Mutations in a minibinder against a Pseudomonadota thioesterase

The starting design is an 80-residue minibinder that lays its first strand along a strand of the target, a thioesterase from Pseudomonadota. All structures and binding outcomes here are computed, not measured.

Target sequence: MGDKYPLVECNRSWLYQCTLLDSAVGCAIQTQLPKGKGYTTLEIKVNMMRPLTQELPVIRAEGRTLHVGRQTAVAEGKIIGVDGKVYAHATTTCLIFDI

Starting design: MIIELVFTGKNVDEKLEEIAEEYGLEPDDDSIKDLYIKQIAEEVSERFSFLNFFEPIYHDIEENDDGTASLYLEFLIKEQ

Modelled complex:
């Protein structure tokens, strides 16, 4: 997890959304792994669909797995506002390994 | 702003059993769920540690009809 990016002035924005989606999909994968297994992200693709605004009091980052195999996992994440709209979407491929 | 993190897992019962064994708790101890979710909240907070204003404020686990469980975490983002 190389979270060393300097924060650029932004609207609660791209970095927050990417980090939230990474966490949501990663946690979803983690809950599907048996004891003794870990994961690491090979790739994540994020589609920014709507800009977040300060008017949103709450946003939700949802994560769920699409596939969990022996060596790879795939998960999908969404950021949803209280208005029911999807603000961002991500897919990720992760490597599964023995701890 | 409040951020709600939600995800669904199938191995939640196994994870809860691991927590109960780790802390020497009876399987029906109500604190087991709180401990599991606090572990997850700490991992999420570490991902946001570069912000220094990400703070967990709520958590819950709900069992779904299909045998999975949905985990809810809420974090307060403090602007400096």
């Amino acid at each position: 997890m190389g979270d060393k990016y300097p924060l650029v002035e932004c609207n609660r924005s791209w970095l927050y959304q990417c980090t939230l989606l990474d966490s949501a999909v990663g946690c979803a994968i983690q809950t599907q792994l048996p004891k003794g297994k870990g994961y690491t992200t090979l790739e994540i693709k994020v589609n920014m669909m709507r800009p977040l605004t300060q008017e949103l009091p709450v946003i939700r980052a949802e994560g769920r797995t699409l596939h969990v195999g022996r060596q790879t996992a795939v998960a999908e994440g969404k950021i949803i506002g209280v208005d029911g709209k999807v603000y961002a979407h991500a897919t990720t491929t992760c490597l599964i390994f023995d701890i | 702003m409040i951020i709600e993190l939600v995800f669904t897992g199938k191995n939640v019962d196994e994870k809860l059993e691991e927590i109960a064994e780790e802390y020497g708790l009876e399987p029906d101890d109500d604190s087991i769920k709180d401990l599991y979710i606090k572990q997850i909240a700490e991992e999420v907070s570490e991902r946001f540690s570069f912000l220094n204003f990400f703070e967990p404020i709520y958590h819950d686990i709900e069992e779904n009809d299909d045998g999975t469980a949905s985990l809810y975490l809420e974090f307060l983002i403090k602007e400096q």

Binder I2, E4 and V6 form backbone hydrogen bonds with the target between P57 and G63. Binder I3, L5 and F7 rest on a target helix, at L20, A24 and C27 through T31, and the loop that follows meets target Q32. The binder's second helix reaches target T19, L20, S23 and Y39. Each variant mutates the running best, initially this design.

The first variant changes M to N at position 1 and I to V at position 3. M1 lies against target R12 and I59, and I3 against target L20 and I59. Predicted affinity falls. V3 keeps the same partners, but N1 only grazes the target, and contacts elsewhere go, including binder E79's salt bridge to target R12. Both smaller side chains probably cover the hydrophobic patch around I59 less well.

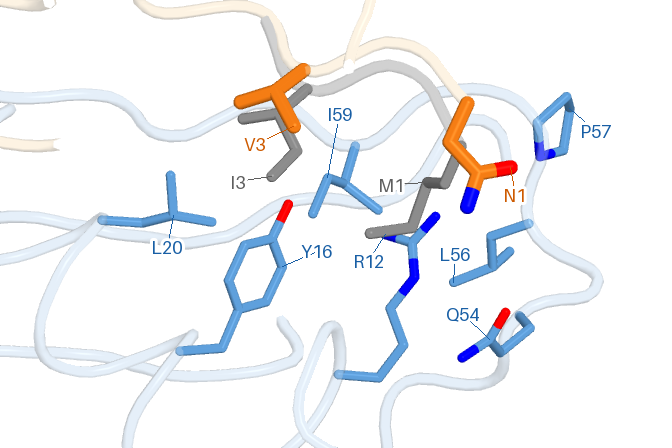
M to N at position 1 and I to V at position 3 near target R12, L20 and I59, with old side chains gray, new ones orange and target residues blue. Throughout, dashed lines are the polar contacts of just the one model drawn; the description keeps to bonds found in a majority of the models.

Next come E to A at position 14, which brushes target K35, and L to M at position 51, which rests on target Y16. The pair is predicted to be tolerated, with no clear gain, and is not kept. Neither new residue holds a steady contact and the E79 salt bridge lapses, suggesting that these peripheral contacts contribute little here.

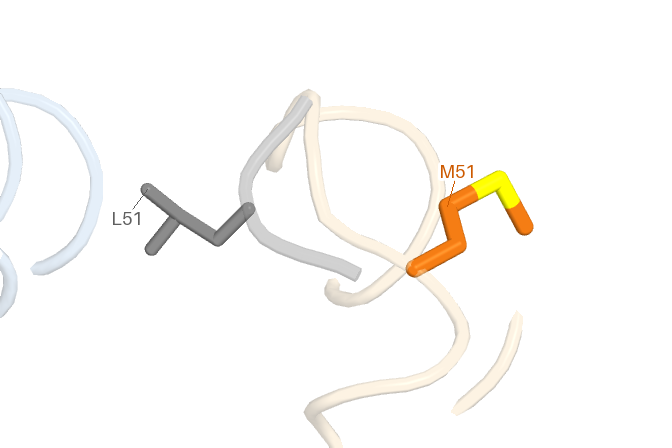
L to M at position 51, with the old binder laid onto the new pose and no target residue close enough to draw.

Another variant pairs E to N at position 14 with R to K at position 47. Whereas E14 only skims the target, R47 lies on target S23 and hydrogen-bonds to target Y39. Predicted affinity is about level, and the running best stands. N14 has no stable partner, and K47 just reaches target D22 and S23. The Y39 bond appears dispensable, perhaps because lysine preserves a positive charge near D22.

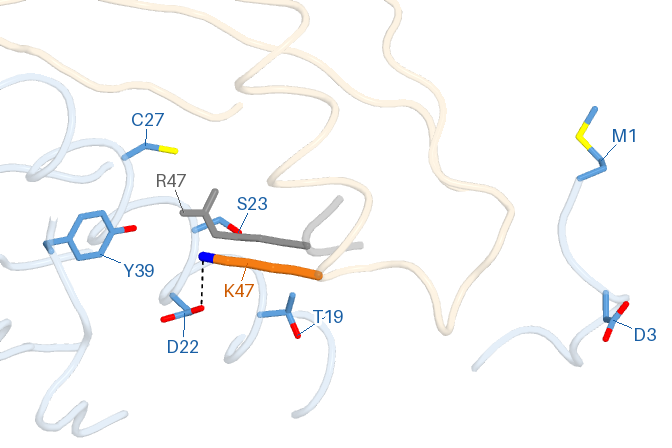
R to K at position 47, with target D22, S23 and Y39.

E to Y at position 4 is then combined with L to M at position 51. E4 forms a salt bridge with target R60, and L51 touches target Y16. The predicted effect is negative. Y4 keeps the backbone pairing and lies against target V58 and R60, while M51 meets target L15 and Y16. Since M51 was tolerated earlier, the lost charge pair at position 4 is the likelier cause.

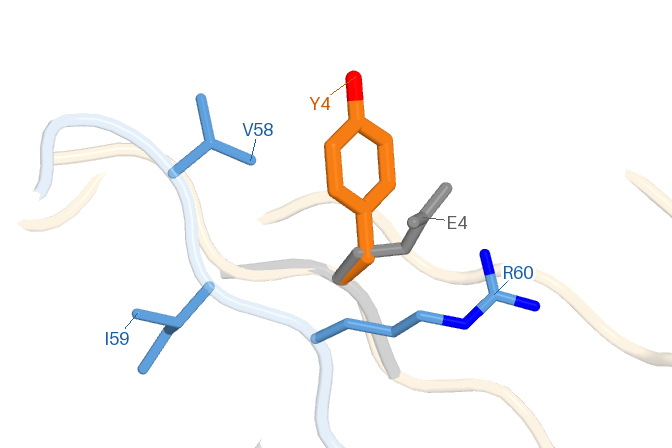
E to Y at position 4, with target V58, I59 and R60.

Three mutations follow together: M to E at position 1, K to S at position 10 and R to L at position 47. The old residues contact target R12 and I59, Q32, and S23 and Y39, respectively. The combination is predicted to weaken binding. The complex cannot be modelled with confidence, so the new contacts are unknown and no single mutation can be blamed.

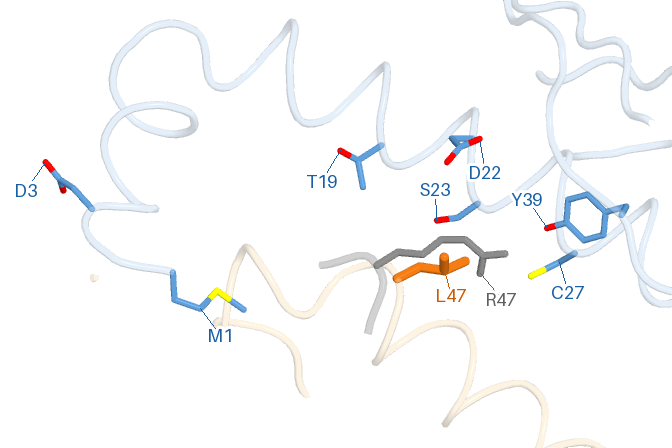
R to L at position 47, with target D22, S23 and Y39.

The next variant has V to L at position 6 and E to D at position 22. V6 pairs with the backbone of target A61 and G63 and touches target R60 and E62, while E22 has no regular partner. Predicted affinity rises sharply, and both mutations enter the running best. L6 retains the backbone bonds and the E62 contact, and binder D22 stays off the target. Binder T8 gains a backbone hydrogen bond to target Q32, and binder V44 settles on target S23. Leucine may seat the strand better, though its effect is not separated from that of D22.

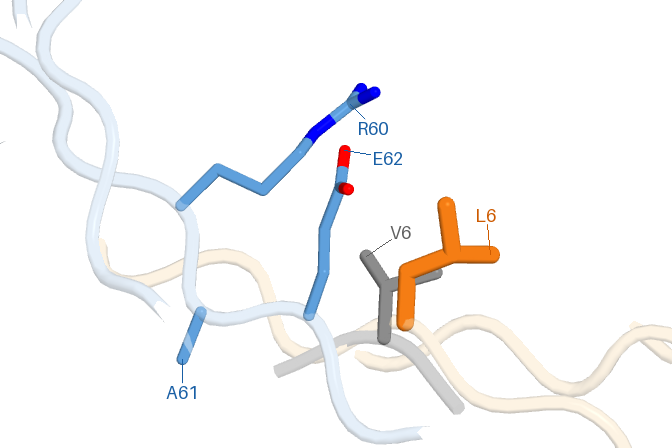
V to L at position 6, with target R60, A61 and E62.

On this background, L to I at position 5 accompanies G to N at position 9. L5 sits on target A24, and G9 lightly touches target T31 and Q32. This is predicted to be severely damaging. N9 hydrogen-bonds to T31, but I5 leaves A24 and binder N11 loses its bond to the Q32 backbone. New contacts elsewhere do not compensate. Isoleucine's branching may fit poorly, or the strand's end may need glycine's flexibility.

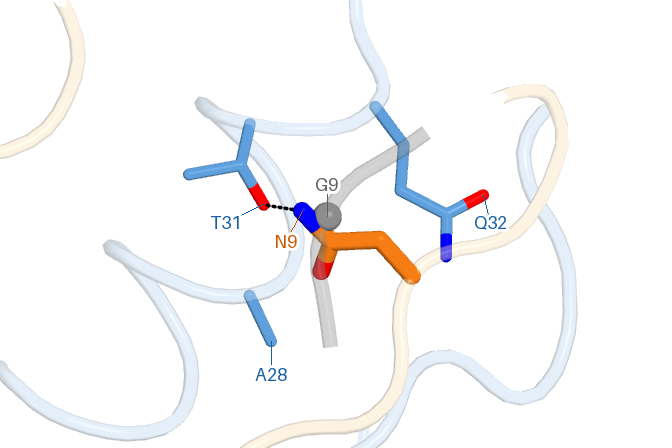
G to N at position 9, with target A28, T31 and Q32.

D to Y at position 28 and L to M at position 73 alter a loop and the third strand, at residues with no lasting target contact. Predicted affinity drops. Neither replacement engages the target, so the contacts do not explain the result; an effect on the binder's own fold is possible.

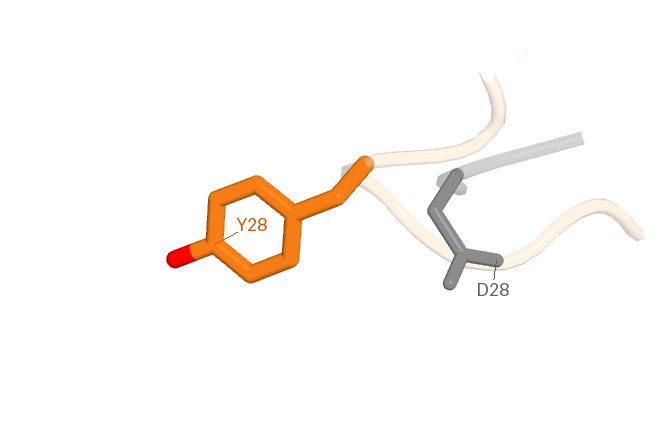
D to Y at position 28, with no target residue near enough to draw.

E to L at position 14 is tried with I to V at position 40. E14 grazes target P34 and K35, and I40 grazes target C27 and T31. The predicted effect is strongly negative. L14 makes no steady contact, V40 rests on T31, and the pose shifts. Binder T8 finds new backbone partners, but binder L5 leaves target A24 and binder F7 leaves T31. As position 14 accepted alanine and asparagine, losing its glutamate is an unlikely cause; leucine itself or the shorter V40 may unsettle the packing.

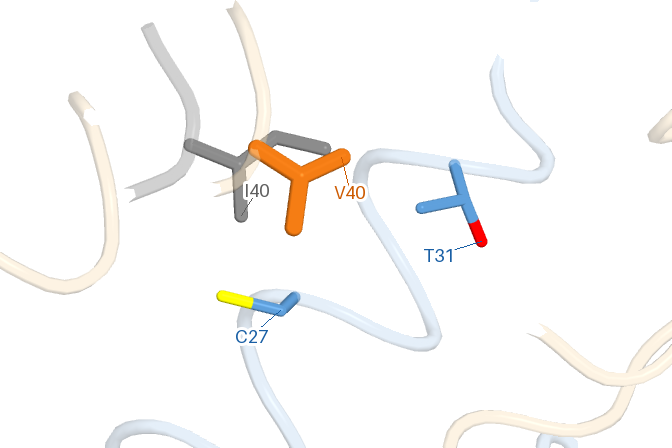
I to V at position 40, with target C27 and T31.

L to I at position 5 returns, now with Y to F at position 36. L5 contacts target A24, and Y36 sits at the fringe of target T31. The variant is predicted to weaken binding greatly. Both new residues keep those contacts, though binder T8 loses its bond to target Q32. The contacts explain little, but two large losses involving I5 suggest that this site prefers leucine's shape.

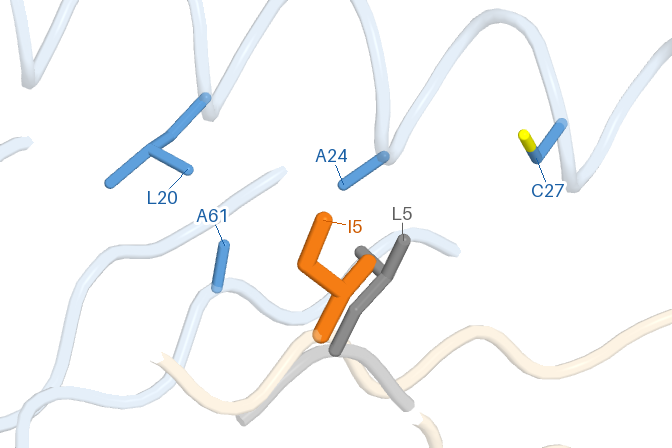
L to I at position 5, with target L20, A24, C27 and A61.

The next set is I to M at position 2, E to Y at position 4 and N to D at position 11. I2 lies on target V58, E4 pairs with target R60, and N11 hydrogen-bonds to the backbone of target Q32. Predicted affinity falls steeply, and no reliable pose emerges. Tyrosine cannot form the salt bridge, and aspartate lacks asparagine's side-chain hydrogen-bond donor, so several anchors may fail together.

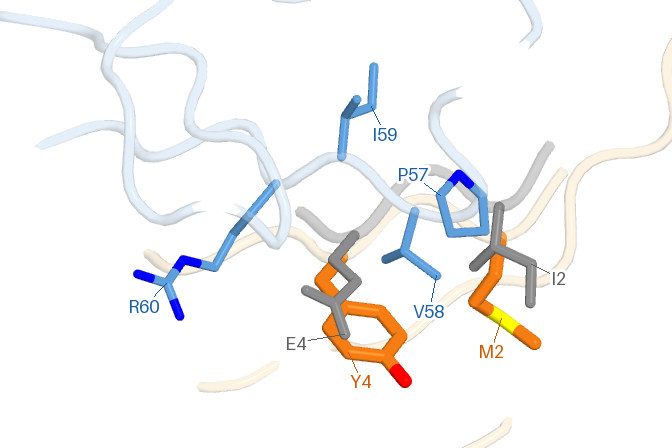
I to M at position 2 and E to Y at position 4, with target P57 through R60.

K to H at position 33, L to V at position 51 and E to D at position 79 come next. K33 has no steady partner, while L51 and E79 both touch target Y16 in the running best. The trio is predicted to be advantageous, and all three are carried forward. H33 stays off the target, V51 keeps the Y16 contact, and D79 adds a salt bridge to target R12 while still touching Y16. Binder N11 and R47 also gain packing against target Q32 and D22. The shorter side chains may fit this edge more snugly, although none is tested alone.

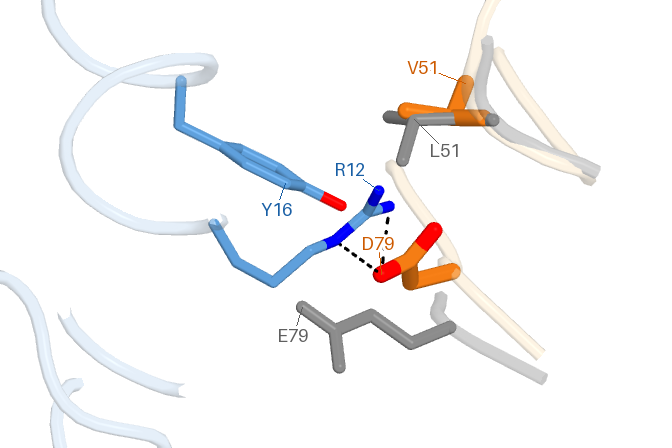
L to V at position 51 and E to D at position 79, with target R12 and Y16.

A further variant carries N to V at position 11, K to R at position 15 and E to F at position 43. N11 hydrogen-bonds to target T31 and Q32, K15 bonds to the backbone of target Q30 and L33 and lies on T31, and E43 skims Q30. Predicted binding is much weaker. V11 loses its hold, R15 keeps the bonds but not the T31 packing, and F43 covers target C27, Q30 and Y39. The added aromatic surface apparently cannot replace the polar contacts at the end of the target helix.

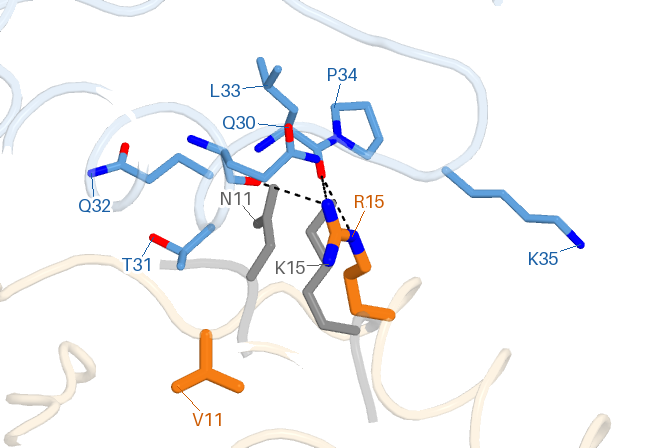
N to V at position 11 and K to R at position 15, with target Q30 through K35.

G to N at position 9 is then paired with K to R at position 15. G9 is in light contact with target T31, beside K15's bonds to target Q30 and L33. The pair is predicted to be highly damaging, and its pose is too uncertain to interpret. Both variants containing N9 fare very poorly, consistent with a need for glycine, though each has another mutation.

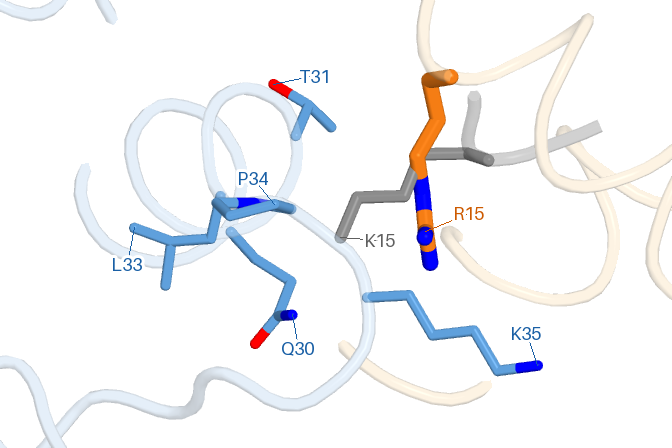
K to R at position 15, with target Q30, T31 and L33.

Another combination is E to P at position 4, F to M at position 7 and E to S at position 43. E4 joins the strand pairing, F7 nestles among target C27, A28, T31 and G63, and E43 is marginal at target Q30. Predicted affinity falls a long way, with no trustworthy pose. Proline has no backbone NH to offer the target strand, and methionine lacks the broad ring of F7; either could disrupt the center of the interface.

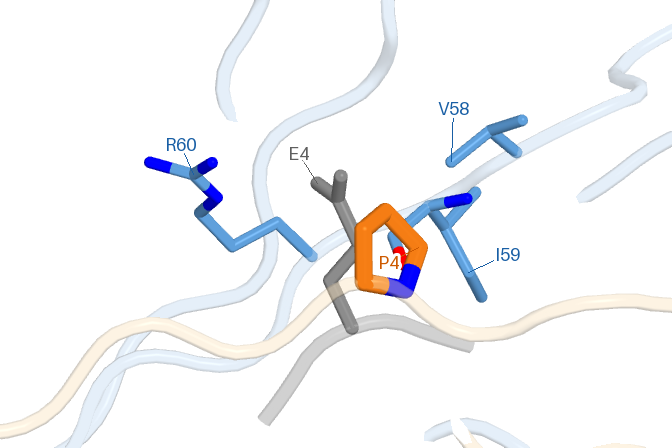
E to P at position 4, with the variant laid onto the earlier design's pose beside target V58, I59 and R60.

K to R at position 15 is also tried with L to M at position 73. K15 contacts target Q30, T31 and L33, whereas L73 has no steady target contact. The predicted effect is negative. R15 keeps only the Q30 bond, and nearby binder residues rearrange their hydrogen bonds. Lysine's compact tip may suit these backbone carbonyls better, but M73, still off the target, was also present in an earlier loss.

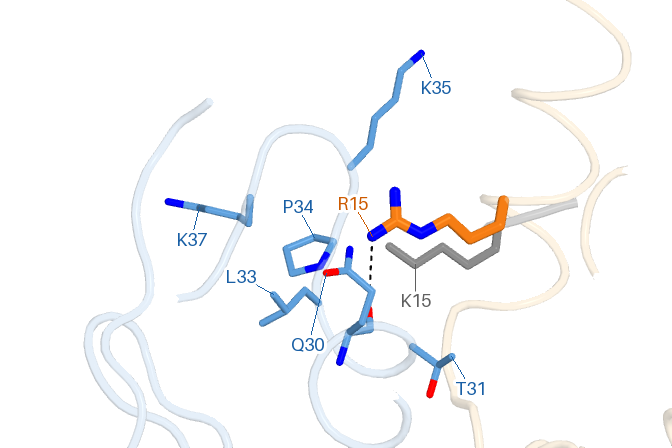
K to R at position 15, with target Q30, T31, L33 and K35.

N to V at position 11 and E to F at position 43 are then made with K15 left in place. As before, N11 holds target T31 and Q32, and E43 brushes target Q30. This is predicted to weaken binding substantially. V11 again disengages, while F43 lies on target G26, C27 and Y39. The large loss therefore does not require R15. It probably reflects the missing N11 bonds, though F43 may contribute.

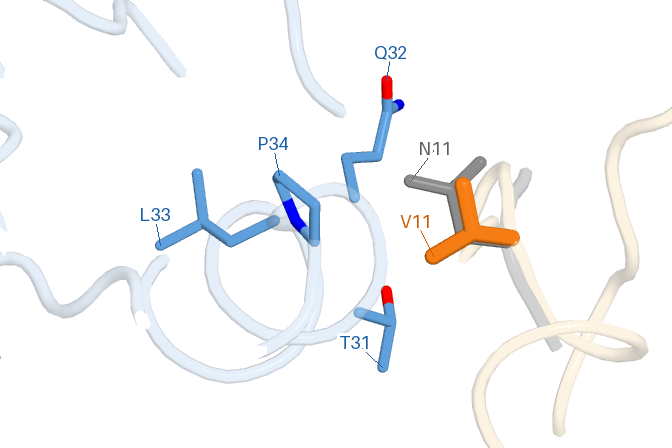
N to V at position 11, with target T31 through P34.

The best design overall combines V to L at position 6, E to D at position 22, K to H at position 33, L to V at position 51 and E to D at position 79. Its modelled interface is confident, and its predicted binding is far stronger than the starting design's.

Final design: MIIELLFTGKNVDEKLEEIAEDYGLEPDDDSIHDLYIKQIAEEVSERFSFVNFFEPIYHDIEENDDGTASLYLEFLIKDQ

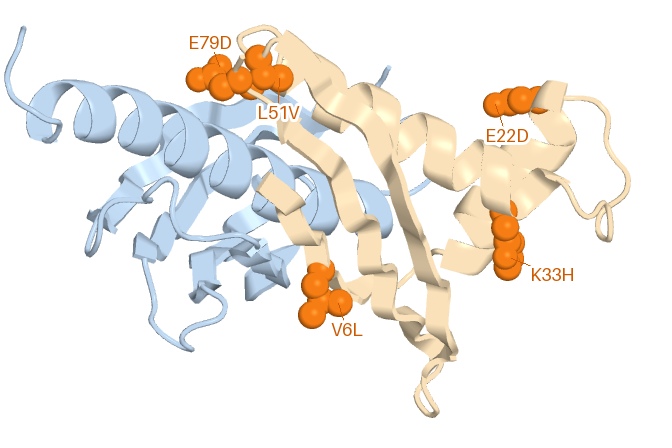
The final complex, with the target pale blue, the binder pale orange and side chains that differ from the start as orange spheres.

The predictions favor a binder whose positions 2, 4 and 6 pair with the target strand from P57 to G63, with glutamate at 4 facing target R60 and leucine at 6. They favor hydrophobic M1, I3, L5 and F7 against target I59 and the neighboring helix, with binder V44 and F48 extending that cover. At the helix's end, binder N11 and K15 supply hydrogen bonds to the exposed target backbone, with glycine retained at 9. Toward its other end, the favored design has a positive residue at 47 near target D22, valine at 51 on target Y16 and aspartate at 79 facing target R12.

Since mutations always came in groups, the cautions are inferences. The predictions argue against tyrosine or proline at 4, isoleucine at 5, asparagine at 9, valine or aspartate at 11, and arginine at 15. They also advise care at positions with little or no target contact, such as 28, 36, 40 and 73, all of which were changed in variants with weaker predicted binding.